# Reshaping a minibinder for shikimate kinase

The starting design is a helical, 74-residue minibinder set against shikimate kinase from Thermodesulfobacteriaceae.

Target: MQRILLIGFRGAGKTTLGKALAEALNLAFIDADEEIEKREGRTIKEMVEKEGWSYFRHLEKVFLKELQEKKNIVCALGGGAVLHEEEMGALKQDSLIIWVFAELDEIKERLSRDFKTLSQRPALTELTWDEELELLYKEREPLYQKWAHLKVDTQRNDQSQLLSQIKTYFNKEEAYG

Starting design: MKISKEKARKIFFKFLEKFGIHEFLAEELESSEKFQEAFYEAVDMGYSEDEIVDYLLEKFKNKESIILLLKLNK

In silico complex, binder last:
Amino acid sequence: MQRILLIGFRGAGKTTLGKALAEALNLAFIDADEEIEKREGRTIKEMVEKEGWSYFRHLEKVFLKELQEKKNIVCALGGGAVLHEEEMGALKQDSLIIWVFAELDEIKERLSRDFKTLSQRPALTELTWDEELELLYKEREPLYQKWAHLKVDTQRNDQSQLLSQIKTYFNKEEAYG
Amino acid sequence: MKISKEKARKIFFKFLEKFGIHEFLAEELESSEKFQEAFYEAVDMGYSEDEIVDYLLEKFKNKESIILLLKLNK
Repeated sequence: MQRILLIGFRGAGKTTLGKALAEALNLAFIDADEEIEKREGRTIKEMVEKEGWSYFRHLEKVFLKELQEKKNIVCALGGGAVLHEEEMGALKQDSLIIWVFAELDEIKERLSRDFKTLSQRPALTELTWDEELELLYKEREPLYQKWAHLKVDTQRNDQSQLLSQIKTYFNKEEAYG
Repeated sequence: MKISKEKARKIFFKFLEKFGIHEFLAEELESSEKFQEAFYEAVDMGYSEDEIVDYLLEKFKNKESIILLLKLNK
């Protein structure tokens, strides 16, 4: 395995776990969205507002292609990175891909704490914020399952237990393959 | 009939703000052929910025319409 990739829904805790894992393994840590923002000199929100979602997705695709040449890193991927089938397929061949998991209701709770103004913003649609999130979660969950070698449950395990589970799996993969 | 990319982006995000869709469904809506057709239909009719927003809100505000957009985009 040349690298470790963390996938999972927004709010699942990928960055927190990824930093802890990188430290424990003495590897560099990269957050894909932060790196793309640094290269562009603007936030993803600004990119999307000015250029559109397809612009950001193209930059993400380019990042995933470059990632195929990087070694000895832990990288947290954005929640939508799994949409890139060709690039994810190539990465799966020599990466340990970990699905950082939490149940939808837990994701909703974590995100509502970070977006405290969500319930205050009026909407003119029949679709609520939590219904929107549910639709997206249902679309993305099968993709996380498709690409992951290992699923780790952040609700049922503390950080030390998660790191132990990942290290055990990593040692097994290095010995076997 | 012709609209600049900058003006089209401005109208789209004004629509999103009133519509109440968050970033996840905003991408699916932006890429939807049916949404794009309605958007440029309103442009071709000579609607003002606010009239385009109102046209799109009326056309796509209900839950069934949103779900259909997401399904057809696939």

The binder's first helix lies against target V48, E49 and E51. The following loop, binder residues 21 to 25, reaches target R10, W129, E132, L133 and L136. Helix 2 meets target W53 and R57, while the binder's far end touches the stretch from target L124 to E139.

All structures and outcomes here are computed, and none of these binders has been made or tested. Each design is built on the current lead, the best so far, and substitutions always refer to the binder.

1. What does K5R+F24D+I67E do? It scores below the starting design, with no reliable pose. Binder K5 had a salt bridge to target E51, F24 lay against target R10, L133 and L136, and I67 grazed target L135. Putting carboxylates beside leucines may be costly, though the three substitutions cannot be separated.

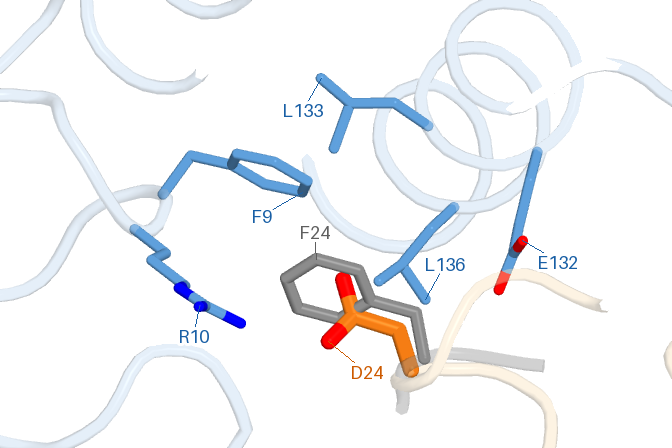
F24D overlaid on the earlier pose near target R10, L133 and L136, with the old side chain gray, the new one orange and target residues blue. Only one of the repeated predictions is pictured each time, with dashes for its possible hydrogen bonds; the text follows the consensus of the predictions, so the two can differ.

2. How about A26S+K74Q? The pair scores level with the starting design, which stays the lead. In helix 2, serine adds a hydrogen bond to target W53, which alanine only brushed. At the C terminus, glutamine gives up lysine's salt bridge to target E139. The effects may cancel, or both may be small.

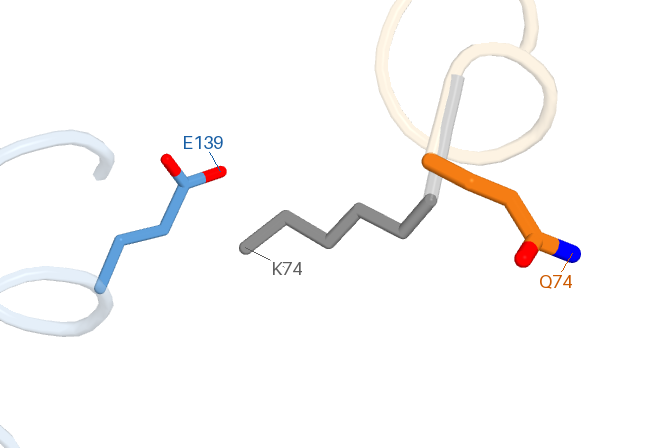
K74Q and target E139.

3. And R9M+F24L+K74Q? This design scores above the start and becomes the current lead. Binder R9 hydrogen-bonded to the backbone of target V48 and E49, whereas methionine rests against both and G52. In the loop, L24 settles against target W129, E132 and L133, and Q74 again leaves target E139. Better nonpolar fit is a plausible reason, but no single substitution can claim it.

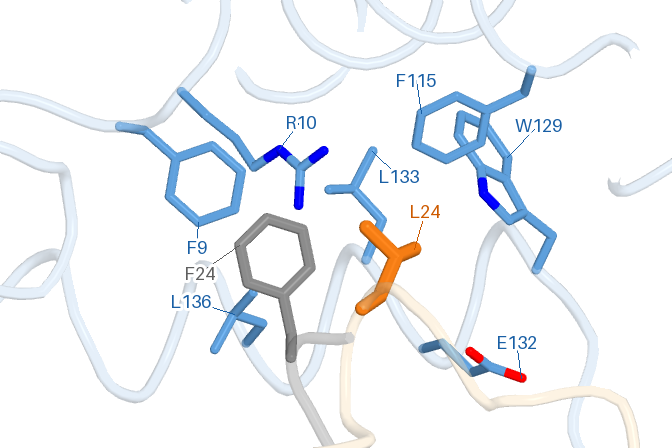
F24L among target R10, W129, E132, L133 and L136.

4. What comes of A26S+E28Q+I66V? It scores below the current lead. Binder S26 again bonds to target W53. Q28 replaces an awkward approach between like charges with a hydrogen bond to target E139, but gives up a salt bridge to target R140. In helix 5, the shorter V66 nearly loses touch with target L127. The contacts do not single out a cause.

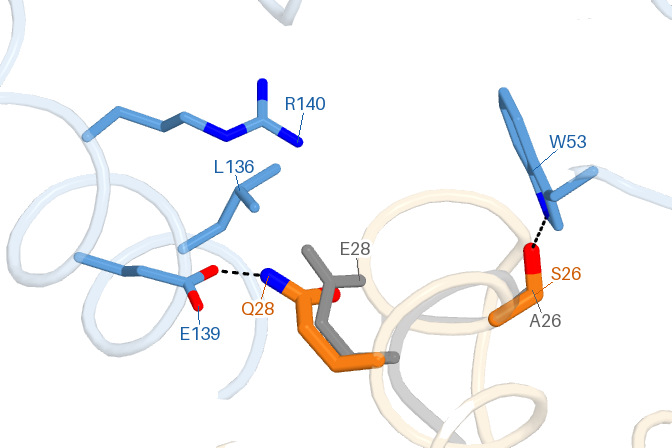
E28Q and A26S with target W53, L136, E139 and R140.

5. Where does M9Y+F12Y+E23V land? Far below the current lead, and without a dependable pose. Binder M9 had fitted against target V48, E49 and G52, E23 touched target F115, and F12 had no lasting target contact. A rigid ring may not fit where methionine did, or the loop may miss its charge.

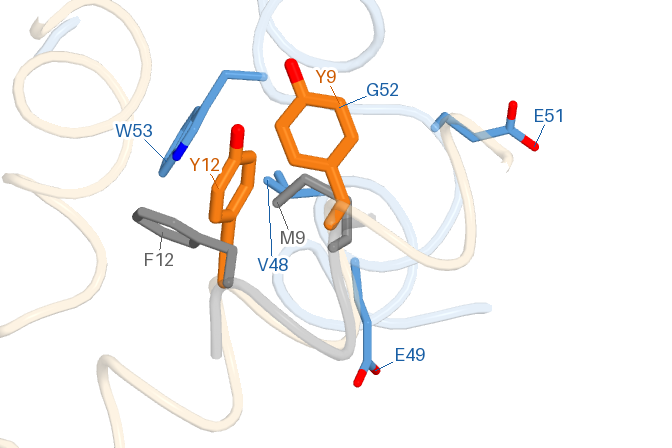
M9Y and F12Y near target V48, E49, G52 and W53.

6. What happens with E17L+A26V? The design scores far below the current lead, and its placement becomes uncertain. Binder E17 only skimmed target P122, as A26 did target W53. Branched valine could crowd that spot and suits a helix less well than alanine, though the leucine may also be responsible.

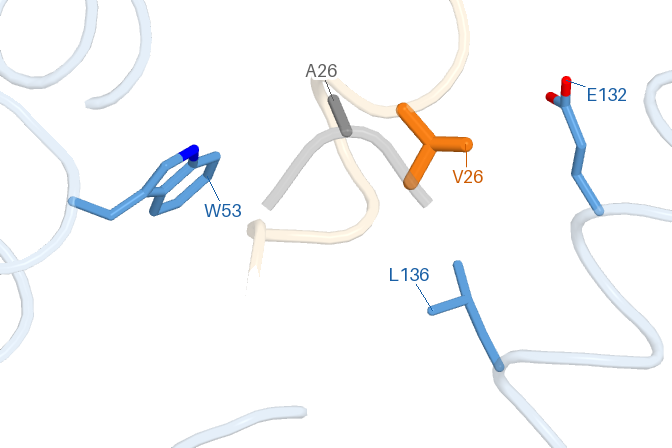
A26V with target W53, E132 and L136.

7. Does M45K make a difference? It scores about even with the current lead and is not kept. Neither side chain at this helix 3 position holds a contact with the target, which probably explains why the added charge matters little.

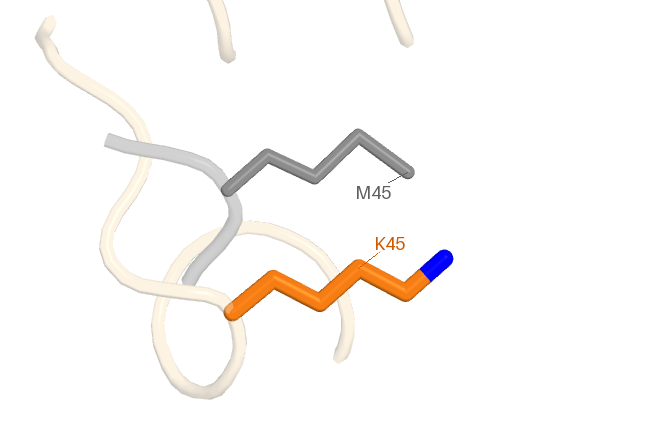
M45K, with no target residue close enough to draw.

8. How does F12L+E23Q fare? It scores far below the current lead, with no trustworthy pose. Binder F12 was off the interface, and E23 lay against target F115. Both designs that neutralize E23 fall sharply, suggesting that its charge suits the basic target residues nearby. Both also alter F12, however, so this remains an inference.

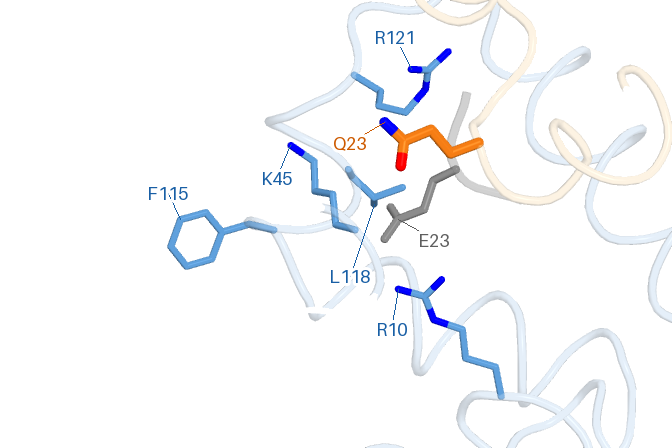
E23Q near target R10, K45, F115, L118 and R121.

9. What about F19L+E28Q? This pair scores above the current lead and replaces it. At the end of helix 1, L19 only grazes target L124 and T125, where phenylalanine pressed on T125. Binder Q28 again trades the salt bridge with target R140 for a hydrogen bond to target E139. Relieving repulsion may help, although E28Q also appears in the lower-scoring design 4.

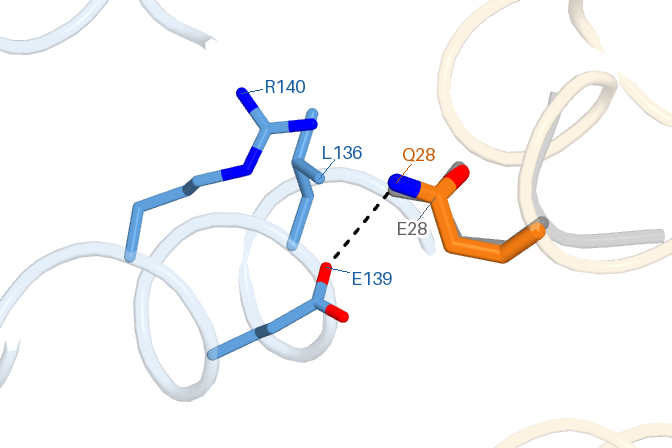
E28Q beside target L136, E139 and R140.

10. What is the effect of F12I+F13N? The result scores below the current lead. Binder position 12 stays clear of the target. The ring of F13 covered target V48 and E49, while asparagine offers a hydrogen bond to the E49 backbone. Binder E6 and M9 also lose contacts, so the polar replacement may loosen the seating of helix 1.

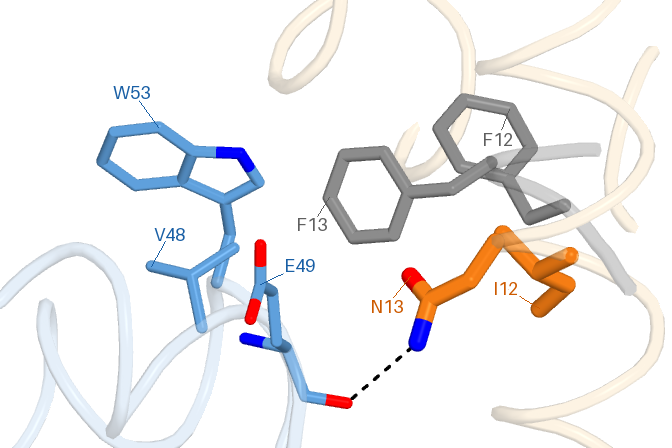
F13N and F12I with target V48, E49 and W53.

11. How does L25A+A26R turn out? It scores far below the current lead, and no convincing pose emerges. Binder L25 had rested on target E132, L135 and L136, a surface alanine is probably too short to cover. Arginine meanwhile adds bulk and charge beside target W53. Either could account for the drop.

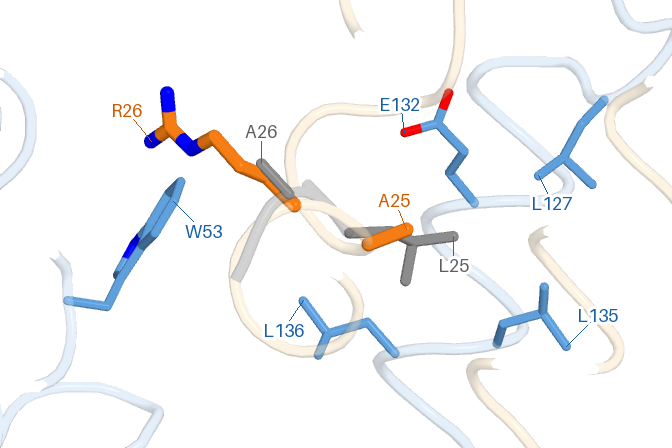
L25A and A26R overlaid on the earlier pose near target W53, E132, L135 and L136.

12. And L25I+I66V? These substitutions score above the current lead and are carried forward. Binder I25 keeps target E132 but has less contact with the two leucines. V66 now nestles against target T125 and L127, which isoleucine hardly reached, and binder L70 meets target L135. Helix 5 may be sitting more snugly, though valine did not have that effect in design 4.

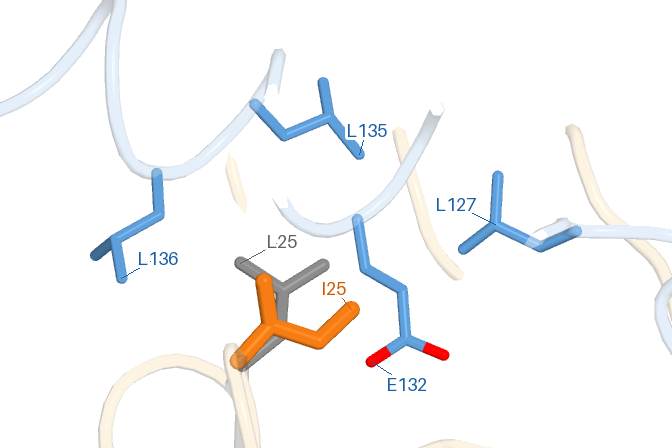
L25I with target L127, E132, L135 and L136.

13. What does A26S do alone? It scores below the current lead. The hydrogen bond to target W53 appears again, but binder L19 and K63 lose their backbone hydrogen bonds to target L124 and T125. Serine may shift the binder at the expense of contacts elsewhere. None of the three designs containing it improves on its lead.

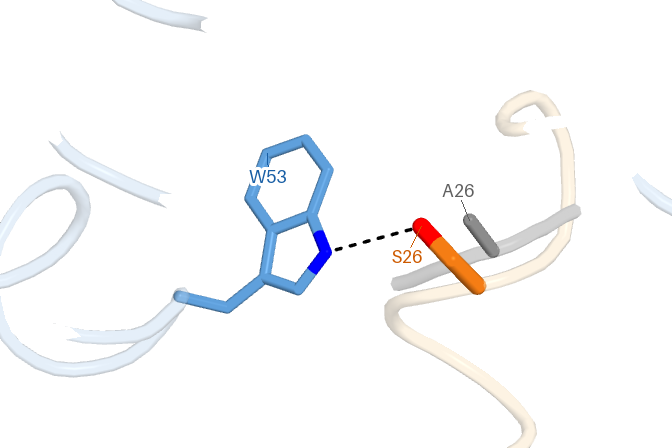
A26S and target W53.

14. And F12I by itself? It scores above the current lead and takes over. Neither residue makes steady target contact, so the effect is presumably indirect, perhaps through packing within the binder. Binder M9, L24 and K63 gain contacts with target V48, L136 and E131 respectively, while L19 and I21 lose some around target L124 to L127. This points to F13N as the likelier problem in design 10, although the lead has changed since.

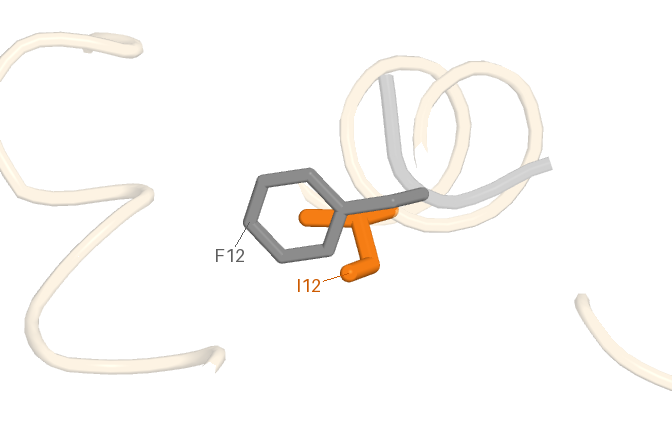
F12I, with no target residue in drawing range.

15. What follows from F13Y+I25V? The design scores far below the current lead and has no secure pose. Binder F13 lay on target V48 and E49, and I25 by now touched both target E132 and L135. Tyrosine adds a hydroxyl that may be hard to accommodate, while valine trims nonpolar surface. Their shares are unknown.

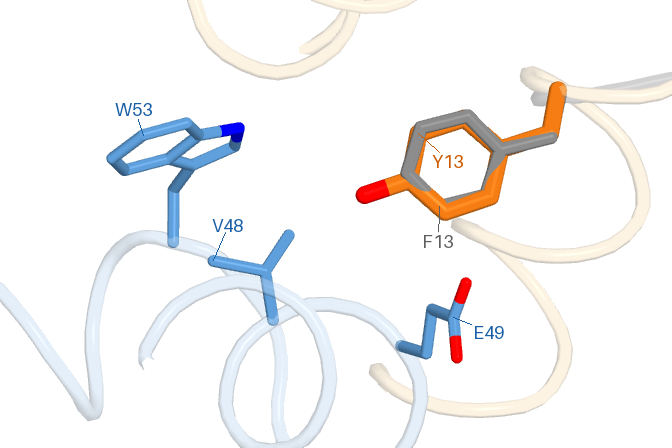
F13Y overlaid on the earlier pose near target V48, E49 and W53.

16. What does G20A bring? A score far below the current lead, with the pose left in doubt. Binder G20 makes only glancing contact with target E132, which explains little. It opens the interface loop, however, and glycine can adopt backbone angles that strain alanine, so the turn itself may depend on it.

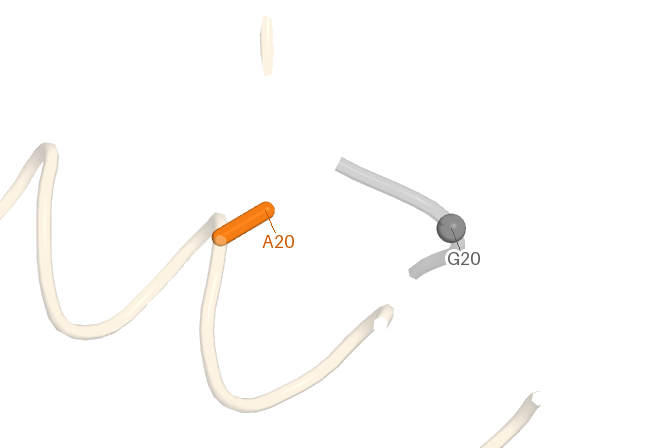
G20A overlaid on the earlier pose, with no target residue near enough to show.

The best overall is design 14, which carries R9M+F12I+F19L+F24L+L25I+E28Q+I66V+K74Q. It scores far above the start and has a confidently predicted interface.

Final design: MKISKEKAMKIIFKFLEKLGIHELIAEQLESSEKFQEAFYEAVDMGYSEDEIVDYLLEKFKNKESVILLLKLNQ

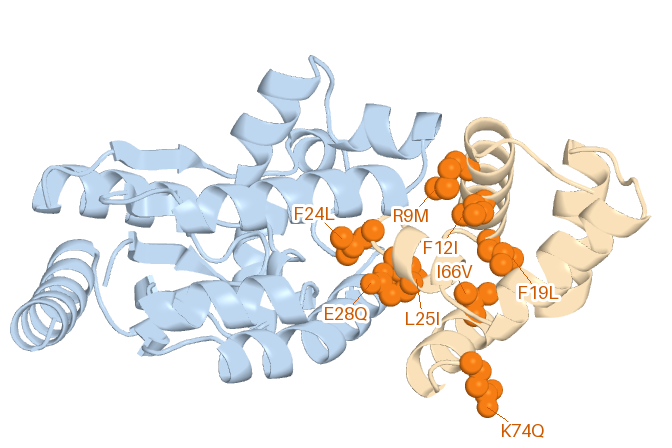
The final complex, with the target pale blue, the binder pale orange and side chains that differ from the start as orange spheres.

For this target, the predictions favor nonpolar side chains on two patches. Binder M9 and F13 cover the one around target V48, E49 and G52. On the other, binder L24 meets target R10, W129, E132, L133 and L136, with I21 and H22 alongside and I25, L70 and K71 reaching target L135. Behind these contacts, the models prefer glycine at binder position 20 and isoleucine at 12.

Around the patches, the modelled interface pairs opposite charges: binder E6 with target K50, E23 with K45, E27 with R57 and K63 with E132. A neutral binder Q28 faces target E139.

The predictions argue against replacing binder G20 or A26, even for an extra hydrogen bond at 26. More tentatively, since these changes came in combinations, they disfavor tyrosine at 9, polar groups at 13, a neutral residue at 23, an acid at 24 and anything smaller than leucine or isoleucine at 25.